The target, a bacterial DUF5063 domain-containing protein: MSPHQQNLTDVARNFCELVDRLQDGDEKWLHEVASLLPRLHAAVSSIEQPDEDDGHYVFADLDARFELYSYLRQLLGERDGYWMEFDVAEDGQSMSGSLADDLTDIYCELKHGLKVMEGEPDLAIEGWRKGYHLHWGQHLVDAERHLYELKARNQLDL

The starting design, a 65-residue minibinder: MREELESLIREMGASPSRSLRYYSEAMQRRLDRLTDDEMEELSDIVAFLIEGYADHEREQRRRRR

The two are predicted to dock like this:
């Protein structure tokens, strides 16, 4: 693997391990997530986007996905929800976002690629980069924005 | 069976959840390649996800009070 591919894999593994150990009561986990997401963003952006292909999606083990989402919502509480604005010039156009939803989608994509990595490293990297373009890149940007605002309000500590 | 899954996928695509809308689009693109076992499994999961997100939406609205 190239240095860029190895770095993306390392960051993806670190993020998934952080999420996997949340039940251990780590009080600083949200601060750690806030530090990891910019690194993940830089790592995936360094990978060349593959040619367009309609075959990418990750929906295996959706029961586990929903359980993680529900757990994160309860853990985050009032810090979970945020508003998104699509066009400031149109005033008041906003949609509700969820940090739990963002982190769960990122986790599921990264975790799936780590399993693929065991047998097909090139497919894992390609899958992550394609998924970033099609889906979890928006979750990543939204999560980074919301975490920045929580940090500014001293709300990263649980 | 296929018609039921297609109906559930459309319902998921009408969700306010960005994640559910993404999965709706992804499933529509793969629909012709699913085995019968995968279709049955997906139908159960999709129905579960739609209801679960609806339950959490109702819970969030109660907490705004």
């Amino acid at each position: 693997m190239s240095p860029h591919q190895q770095n993306l894999t390392d960051v993806a593994r670190n993020f998934c391990e952080l999420v996997d150990r949340l039940q251990d009561g780590d009080e600083k986990w949200l601060h750690e997530v806030a530090s990891l997401l910019p690194r993940l963003h830089a790592a995936v952006s360094s990978i060349e986007q593959p040619d367009e292909d309609d075959g990418h999606y990750v929906f295996a083990d959706l029961d586990a996905r929903f359980e993680l989402y529900s757990y994160l919502r309860q853990l985050l509480g009032e810090r979970d929800g945020y508003w998104m604005e699509f066009d400031v010039a149109e005033d008041g156009q906003s949609m509700s976002g969820s940090l739990a939803d963002d982190l769960t989608d990122i986790y599921c994509e990264l975790k799936h690629g780590l399993k693929v990595m065991e047998g097909e490293p090139d497919l894992a990297i390609e899958g992550w980069r394609k998924g970033y373009h099609l889906h979890w890149g928006q979750h990543l940007v939204d999560a980074e924005r919301h975490l920045y605002e929580l940090k500014a309000r001293n709300q990263l500590d649980l | 069976m296929r018609e039921e899954l297609e109906s559930l996928i459309r319902e998921m695509g009408a969700s306010p959840s960005r994640s559910l809308r993404y999965y709706s689009e992804a499933m529509q693109r793969r629909l012709d390649r699913l085995t019968d076992d995968e279709m049955e499994e997906l139908s159960d999961i999709v129905a579960f996800l739609i209801e679960g997100y609806a339950d959490h939406e109702r819970e969030q609205r109660r907490r705004r009070r």

The site spans target helices bearing Leu62, Arg65, Phe66, Arg73, Asp101 and Asp105, and loops bearing Tyr57, Phe59, Trp83, Ser96 and His135. All structures are computed, and each outcome is inferred from a model's score for the interface rather than measured. Each round edits the binder's parent sequence, the best design so far.

## Round 1

Q: The starting binder has no reliable pose on the target. What do Tyr22Phe in helix 2 and Gly52Ala in helix 3 do?

A: Predicted binding is stronger, and both enter the parent sequence. Phe22 rests against target His135, and the Ala52 backbone hydrogen-bonds to target Arg73. Alanine may steady the helix, though neither edit is tested alone.

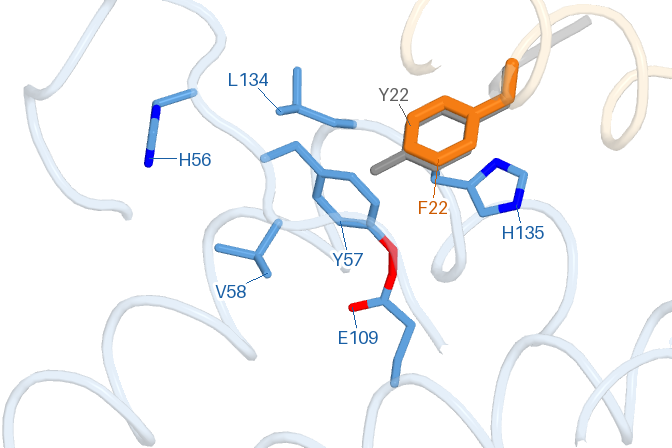
Tyr22Phe near target Tyr57 and His135, with the old side chain gray, the new orange and target residues blue. Only one of the repeated predictions is pictured each time, with dashes for its possible hydrogen bonds; the text follows the consensus of the predictions, so the two can differ.

## Round 2

Q: Binder loop residue Pro16 grazes target Met95, while Met27 and Phe48 meet target Phe59 and Phe66, respectively. How do Pro16Leu, Met27Leu and Phe48Lys fare?

A: The variant is far inferior by the score and is dropped. It has no dependable pose to show which edit is responsible.

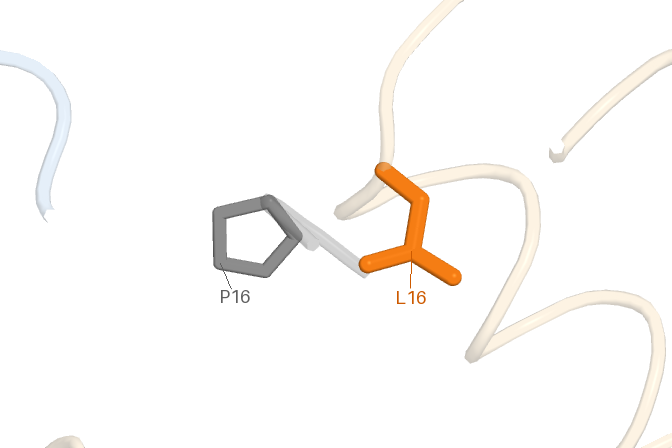
Pro16Leu laid onto the earlier pose, with no target residue close enough to draw.

## Round 3

Q: Binder Gln60, in helix 3, lies against target Gly81, Trp83 and Ser96. What follows from Gln60Leu?

A: Predicted binding weakens, and the pose becomes uncertain. In this background, leucine apparently cannot stand in for the polar amide.

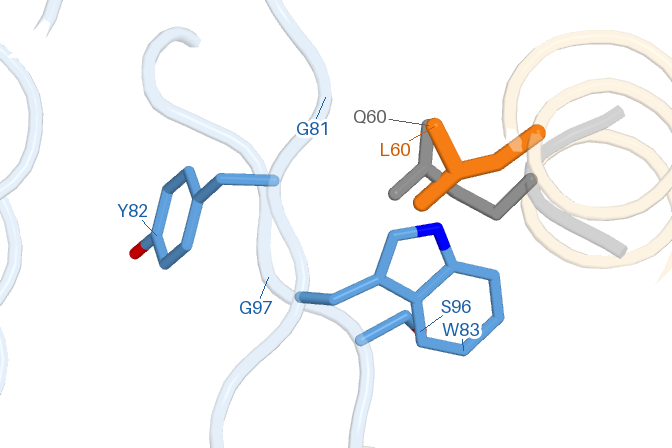
Gln60Leu beside target Gly81, Trp83 and Ser96.

## Round 4

Q: Binder His56 touches target Arg73 and Ser98 and hydrogen-bonds to Asp80 and the Gly97 backbone. Binder Arg61 brushes target Trp83, and Arg63 meets target Glu78. What about His56Asp, Arg61Phe and Arg63Leu?

A: Together they are inferior by the score, with no settled pose. Asp56 might repel target Asp80, but any of the three could contribute.

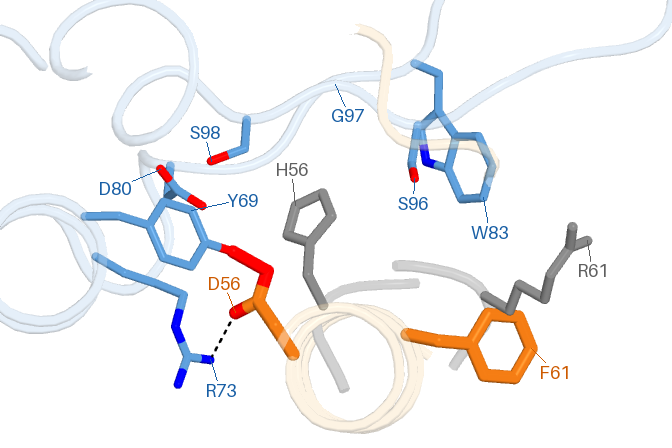
His56Asp and Arg61Phe with target Arg73, Asp80 and Trp83.

## Round 5

Q: Binder Arg18, in helix 2, contacts target Gln138 and forms a salt bridge with Asp142. How does Arg18Lys compare?

A: Predicted binding is weaker, and the binder cannot be placed reliably. The charge is unchanged, so arginine's reach or hydrogen bonding may matter.

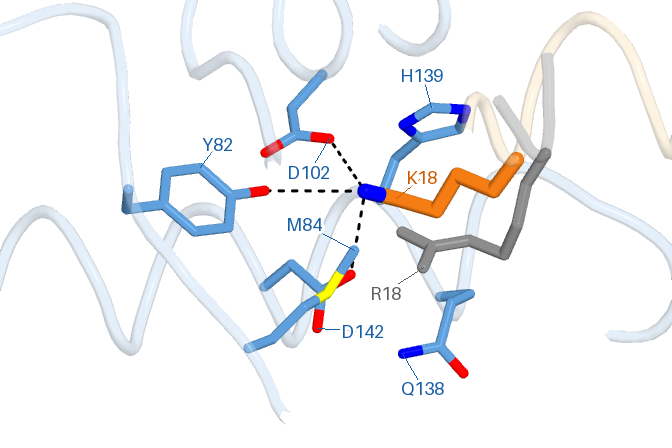
Arg18Lys near target Gln138 and Asp142.

## Round 6

Q: Binder Met27 touches target Phe59, Phe48 touches target Phe66, and Gln60 touches target Gly81, Trp83 and Ser96. What happens when Met27Leu, Phe48Lys and Gln60Leu combine?

A: Predicted binding is far stronger, and all three join the parent sequence. Each position keeps its partners, and binder Arg61 now settles against target Trp83. All three edits appeared in losing variants, so their value seems to depend on the surrounding sequence.

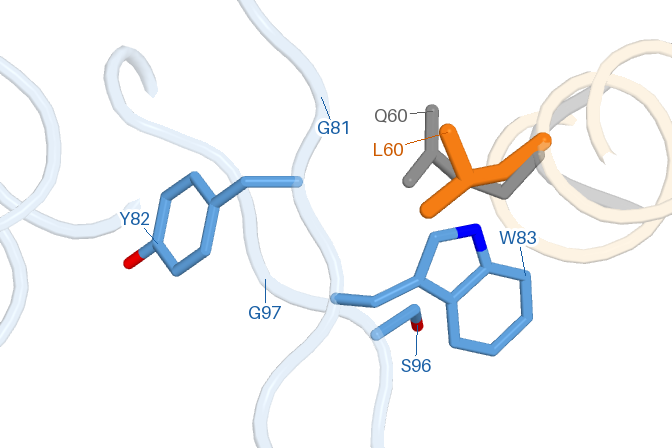
Gln60Leu among target Gly81, Trp83 and Ser96.

## Round 7

Q: Binder His56 sits against target Arg73 and Ser98 and hydrogen-bonds to the Gly97 backbone. What does His56Arg do?

A: It is inferior by the score. Only the contact with target Arg73 survives, suggesting that a long, positive side chain fits poorly beside another arginine.

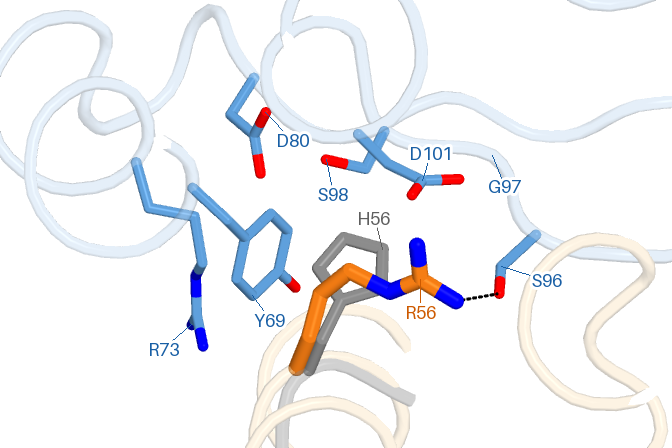
His56Arg with target Arg73, Gly97 and Ser98.

## Round 8

Q: Binder Arg18 meets target Gln138, Lys48 meets target Phe66, and Leu60 covers the target's Trp83 patch. How do Arg18Pro, Lys48Phe and Leu60Glu fare?

A: Predicted binding is much weaker, and no trustworthy pose remains. Proline may disturb helix 2 and glutamate may resist burial, but their effects are not separated.

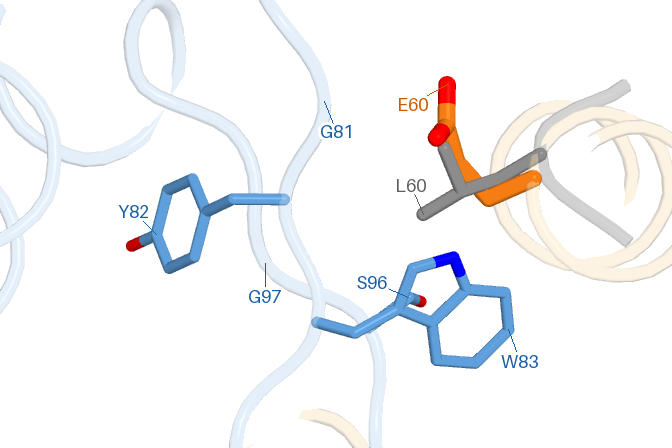
Leu60Glu near target Gly81, Trp83 and Ser96.

## Round 9

Q: Binder Lys48 lies along target Phe66. What does Lys48Phe do alone?

A: Predicted binding weakens, so lysine stays. Phe48 still reaches target Phe66, but binder Ile45 no longer does. A flexible lysine may leave room for both to share the ring.

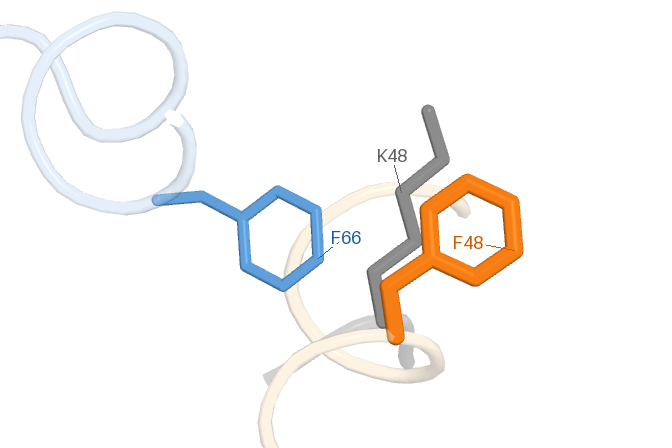
Lys48Phe beside target Phe66.

## Round 10

Q: Binder Tyr23 hydrogen-bonds to target Arg65 and Asp105, and binder Arg64 leans on target Trp83. What comes of Tyr23Arg with Arg64Lys?

A: By the score, the pair is far inferior, and the pose is unresolved. Putting a positive charge beside target Arg65 is a plausible cause, though Arg64Lys may contribute.

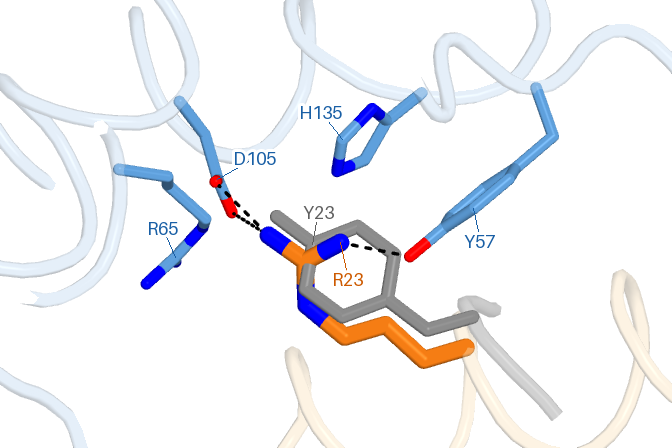
Tyr23Arg near target Arg65 and Asp105.

## Round 11

Q: Binder Phe22 contacts target His135, and Leu49 contacts target Leu62 and Phe66. What about Phe22Thr with Leu49Met?

A: This pair is superior by the score and is carried forward. Both positions keep their partners. Binder Ala52 gains target Phe66, while binder Leu27 and Leu42 leave target Phe59. Flexible methionine may fit the hydrophobic patch better, but this round cannot assign credit.

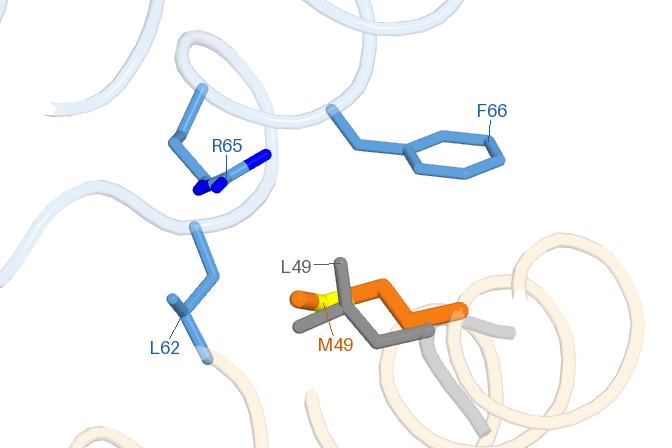
Leu49Met with target Leu62, Arg65 and Phe66.

## Round 12

Q: Neither binder Pro16 nor Ala26, in helix 2, touches the target steadily. What do Pro16Leu and Ala26Gln do?

A: Predicted binding is weaker. Leu16 skims target Gln93 and Met95, and Gln26 reaches target Tyr57. Losses elsewhere may outweigh this: binder Ser19, Leu60 and Arg63 lose interactions with target Asp105, Ser96 and Glu78, respectively.

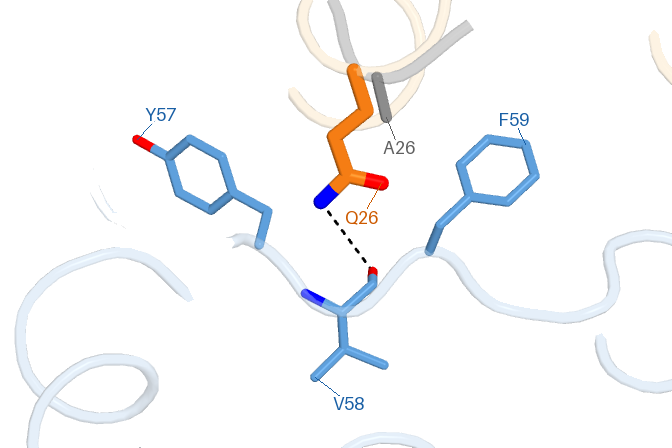
Ala26Gln near target Tyr57, Val58 and Phe59.

## Round 13

Q: With binder Ala26 lacking a steady partner, how does Ala26Gln fare alone?

A: Predicted binding is about the same, and the parent sequence stands. Gln26 contacts target Tyr57 and Phe59 and hydrogen-bonds to the Val58 backbone. Binder Arg30 gains target Phe59, but Arg63 loses its hydrogen bond to target Glu78. Added contacts need not improve a design.

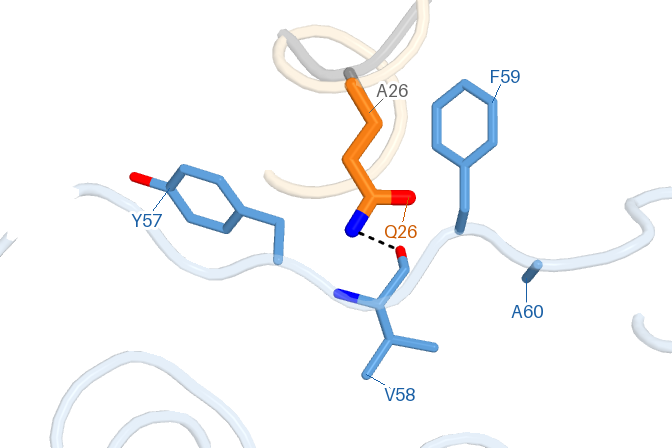
Ala26Gln with target Tyr57, Val58, Phe59 and Ala60.

## Round 14

Q: Binder Pro16 also lacks a steady partner. What does Pro16Leu do alone?

A: It is far inferior by the score. Leu16 grazes target Ser94 and Met95, and binder Arg18 gains target Met84, but the same Leu60 and Arg63 interactions vanish as in round 12. Proline's rigidity may help the loop position the helices.

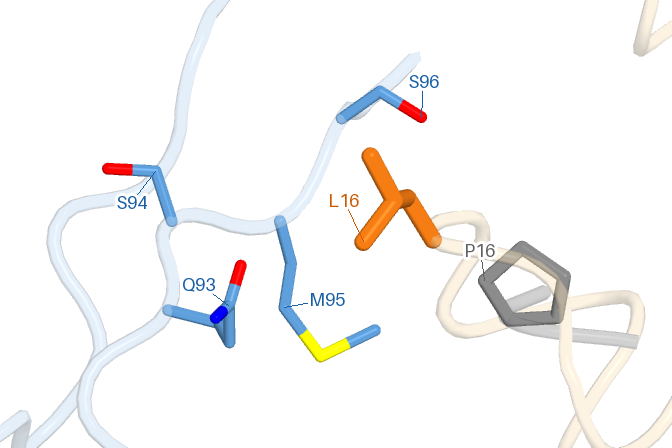
Pro16Leu near target Ser94 and Met95.

## Round 15

Q: Binder Arg61 rests on target Trp83. What follows from Arg61Ala?

A: The two designs are about level by the score, so arginine stays. Alanine hardly reaches the ring, suggesting that this contact contributes little.

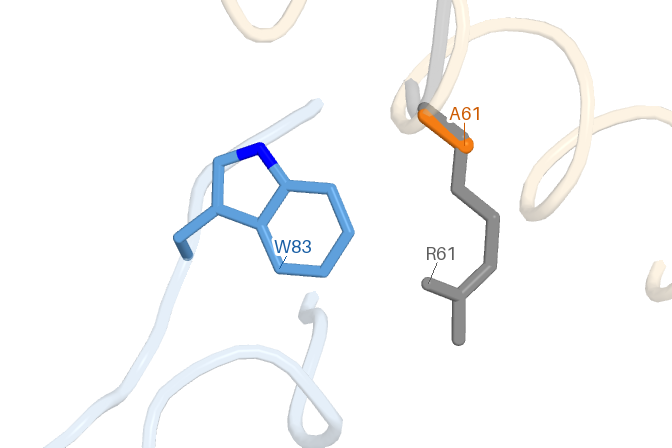
Arg61Ala beside target Trp83.

## Round 16

Q: Binder Ser19 hydrogen-bonds to target Asp101, Asp105 and His139, Tyr23 to target Arg65 and Asp105, and His56 to target Gly97. What about Ser19Asn, Tyr23His and His56Tyr?

A: Predicted binding is weaker, and the pose shifts. Asn19 now hydrogen-bonds to target Ser98, Asp101 and Asp102, His23 to target Tyr57 and Asp101, and Tyr56 to target Asp80 and Gly81. Binder Thr22, Ile45 and Leu60 each lose a contact, so the new network may come at the cost of packing.

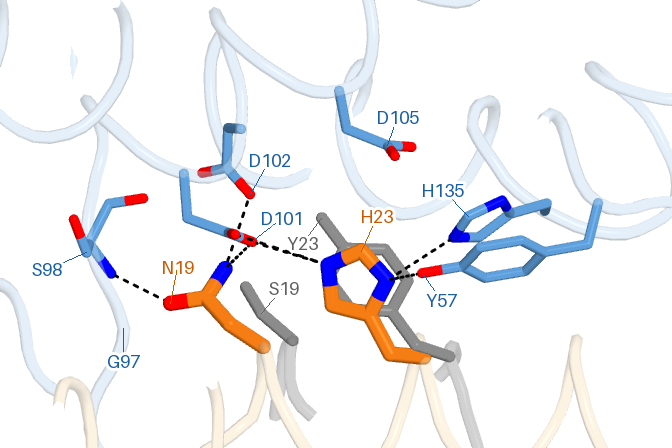
Ser19Asn and Tyr23His near target Tyr57, Asp101 and Asp105, with the old binder laid onto the new pose.

## Round 17

Q: Binder Thr22 touches target His135. What does Thr22Phe do?

A: Predicted binding is stronger, and the edit is kept. The larger ring spans target Tyr57 and His135 and probably seats helix 2 better: binder Ala26 and Arg30 gain target Phe59, and Tyr23 presses against target Asp105. This design differs from the round 6 winner only by Leu49Met, which supports methionine there.

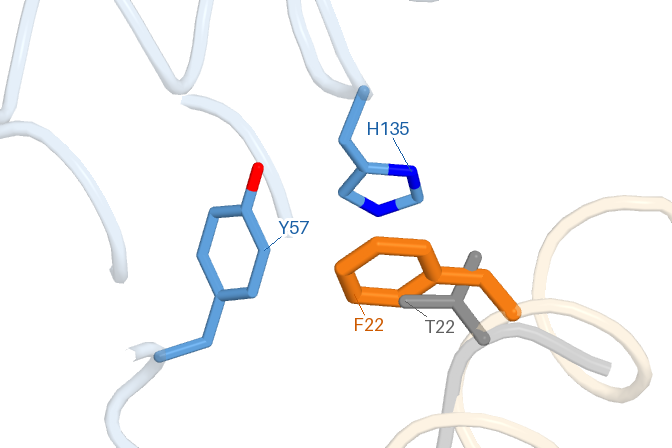
Thr22Phe with target Tyr57 and His135.

## What the target wants

The best design comes from round 17, with a confidently modelled interface and far stronger predicted binding than the start. It carries Tyr22Phe, Met27Leu, Phe48Lys, Leu49Met, Gly52Ala and Gln60Leu: MREELESLIREMGASPSRSLRFYSEALQRRLDRLTDDEMEELSDIVAKMIEAYADHERELRRRRR

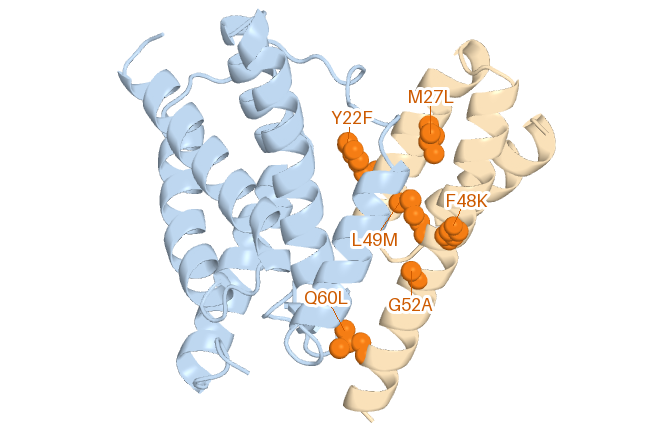
The final complex, with the target pale blue, the binder pale orange and side chains that differ from the start as orange spheres.

On binder helix 2, the predictions favor Arg18 by target Gln138 and an aromatic Phe22 against target Tyr57 and His135. They also favor the hydroxyls of binder Ser19 and Tyr23 facing the target's charged Arg65, Asp101 and Asp105, a network that the unedited binder Tyr53 joins.

On helix 3, they favor flexible Lys48 and Met49 with a small Ala52 around target Leu62 and Phe66, and His56 by target Gly97. Hydrophobic Leu60 suits target Trp83, though it was favored only alongside binder Leu27 and Lys48.

The predictions argue against leucine in place of binder Pro16, lysine at 18, phenylalanine at 48 and arginine at 56, and against trading established contacts for new ones.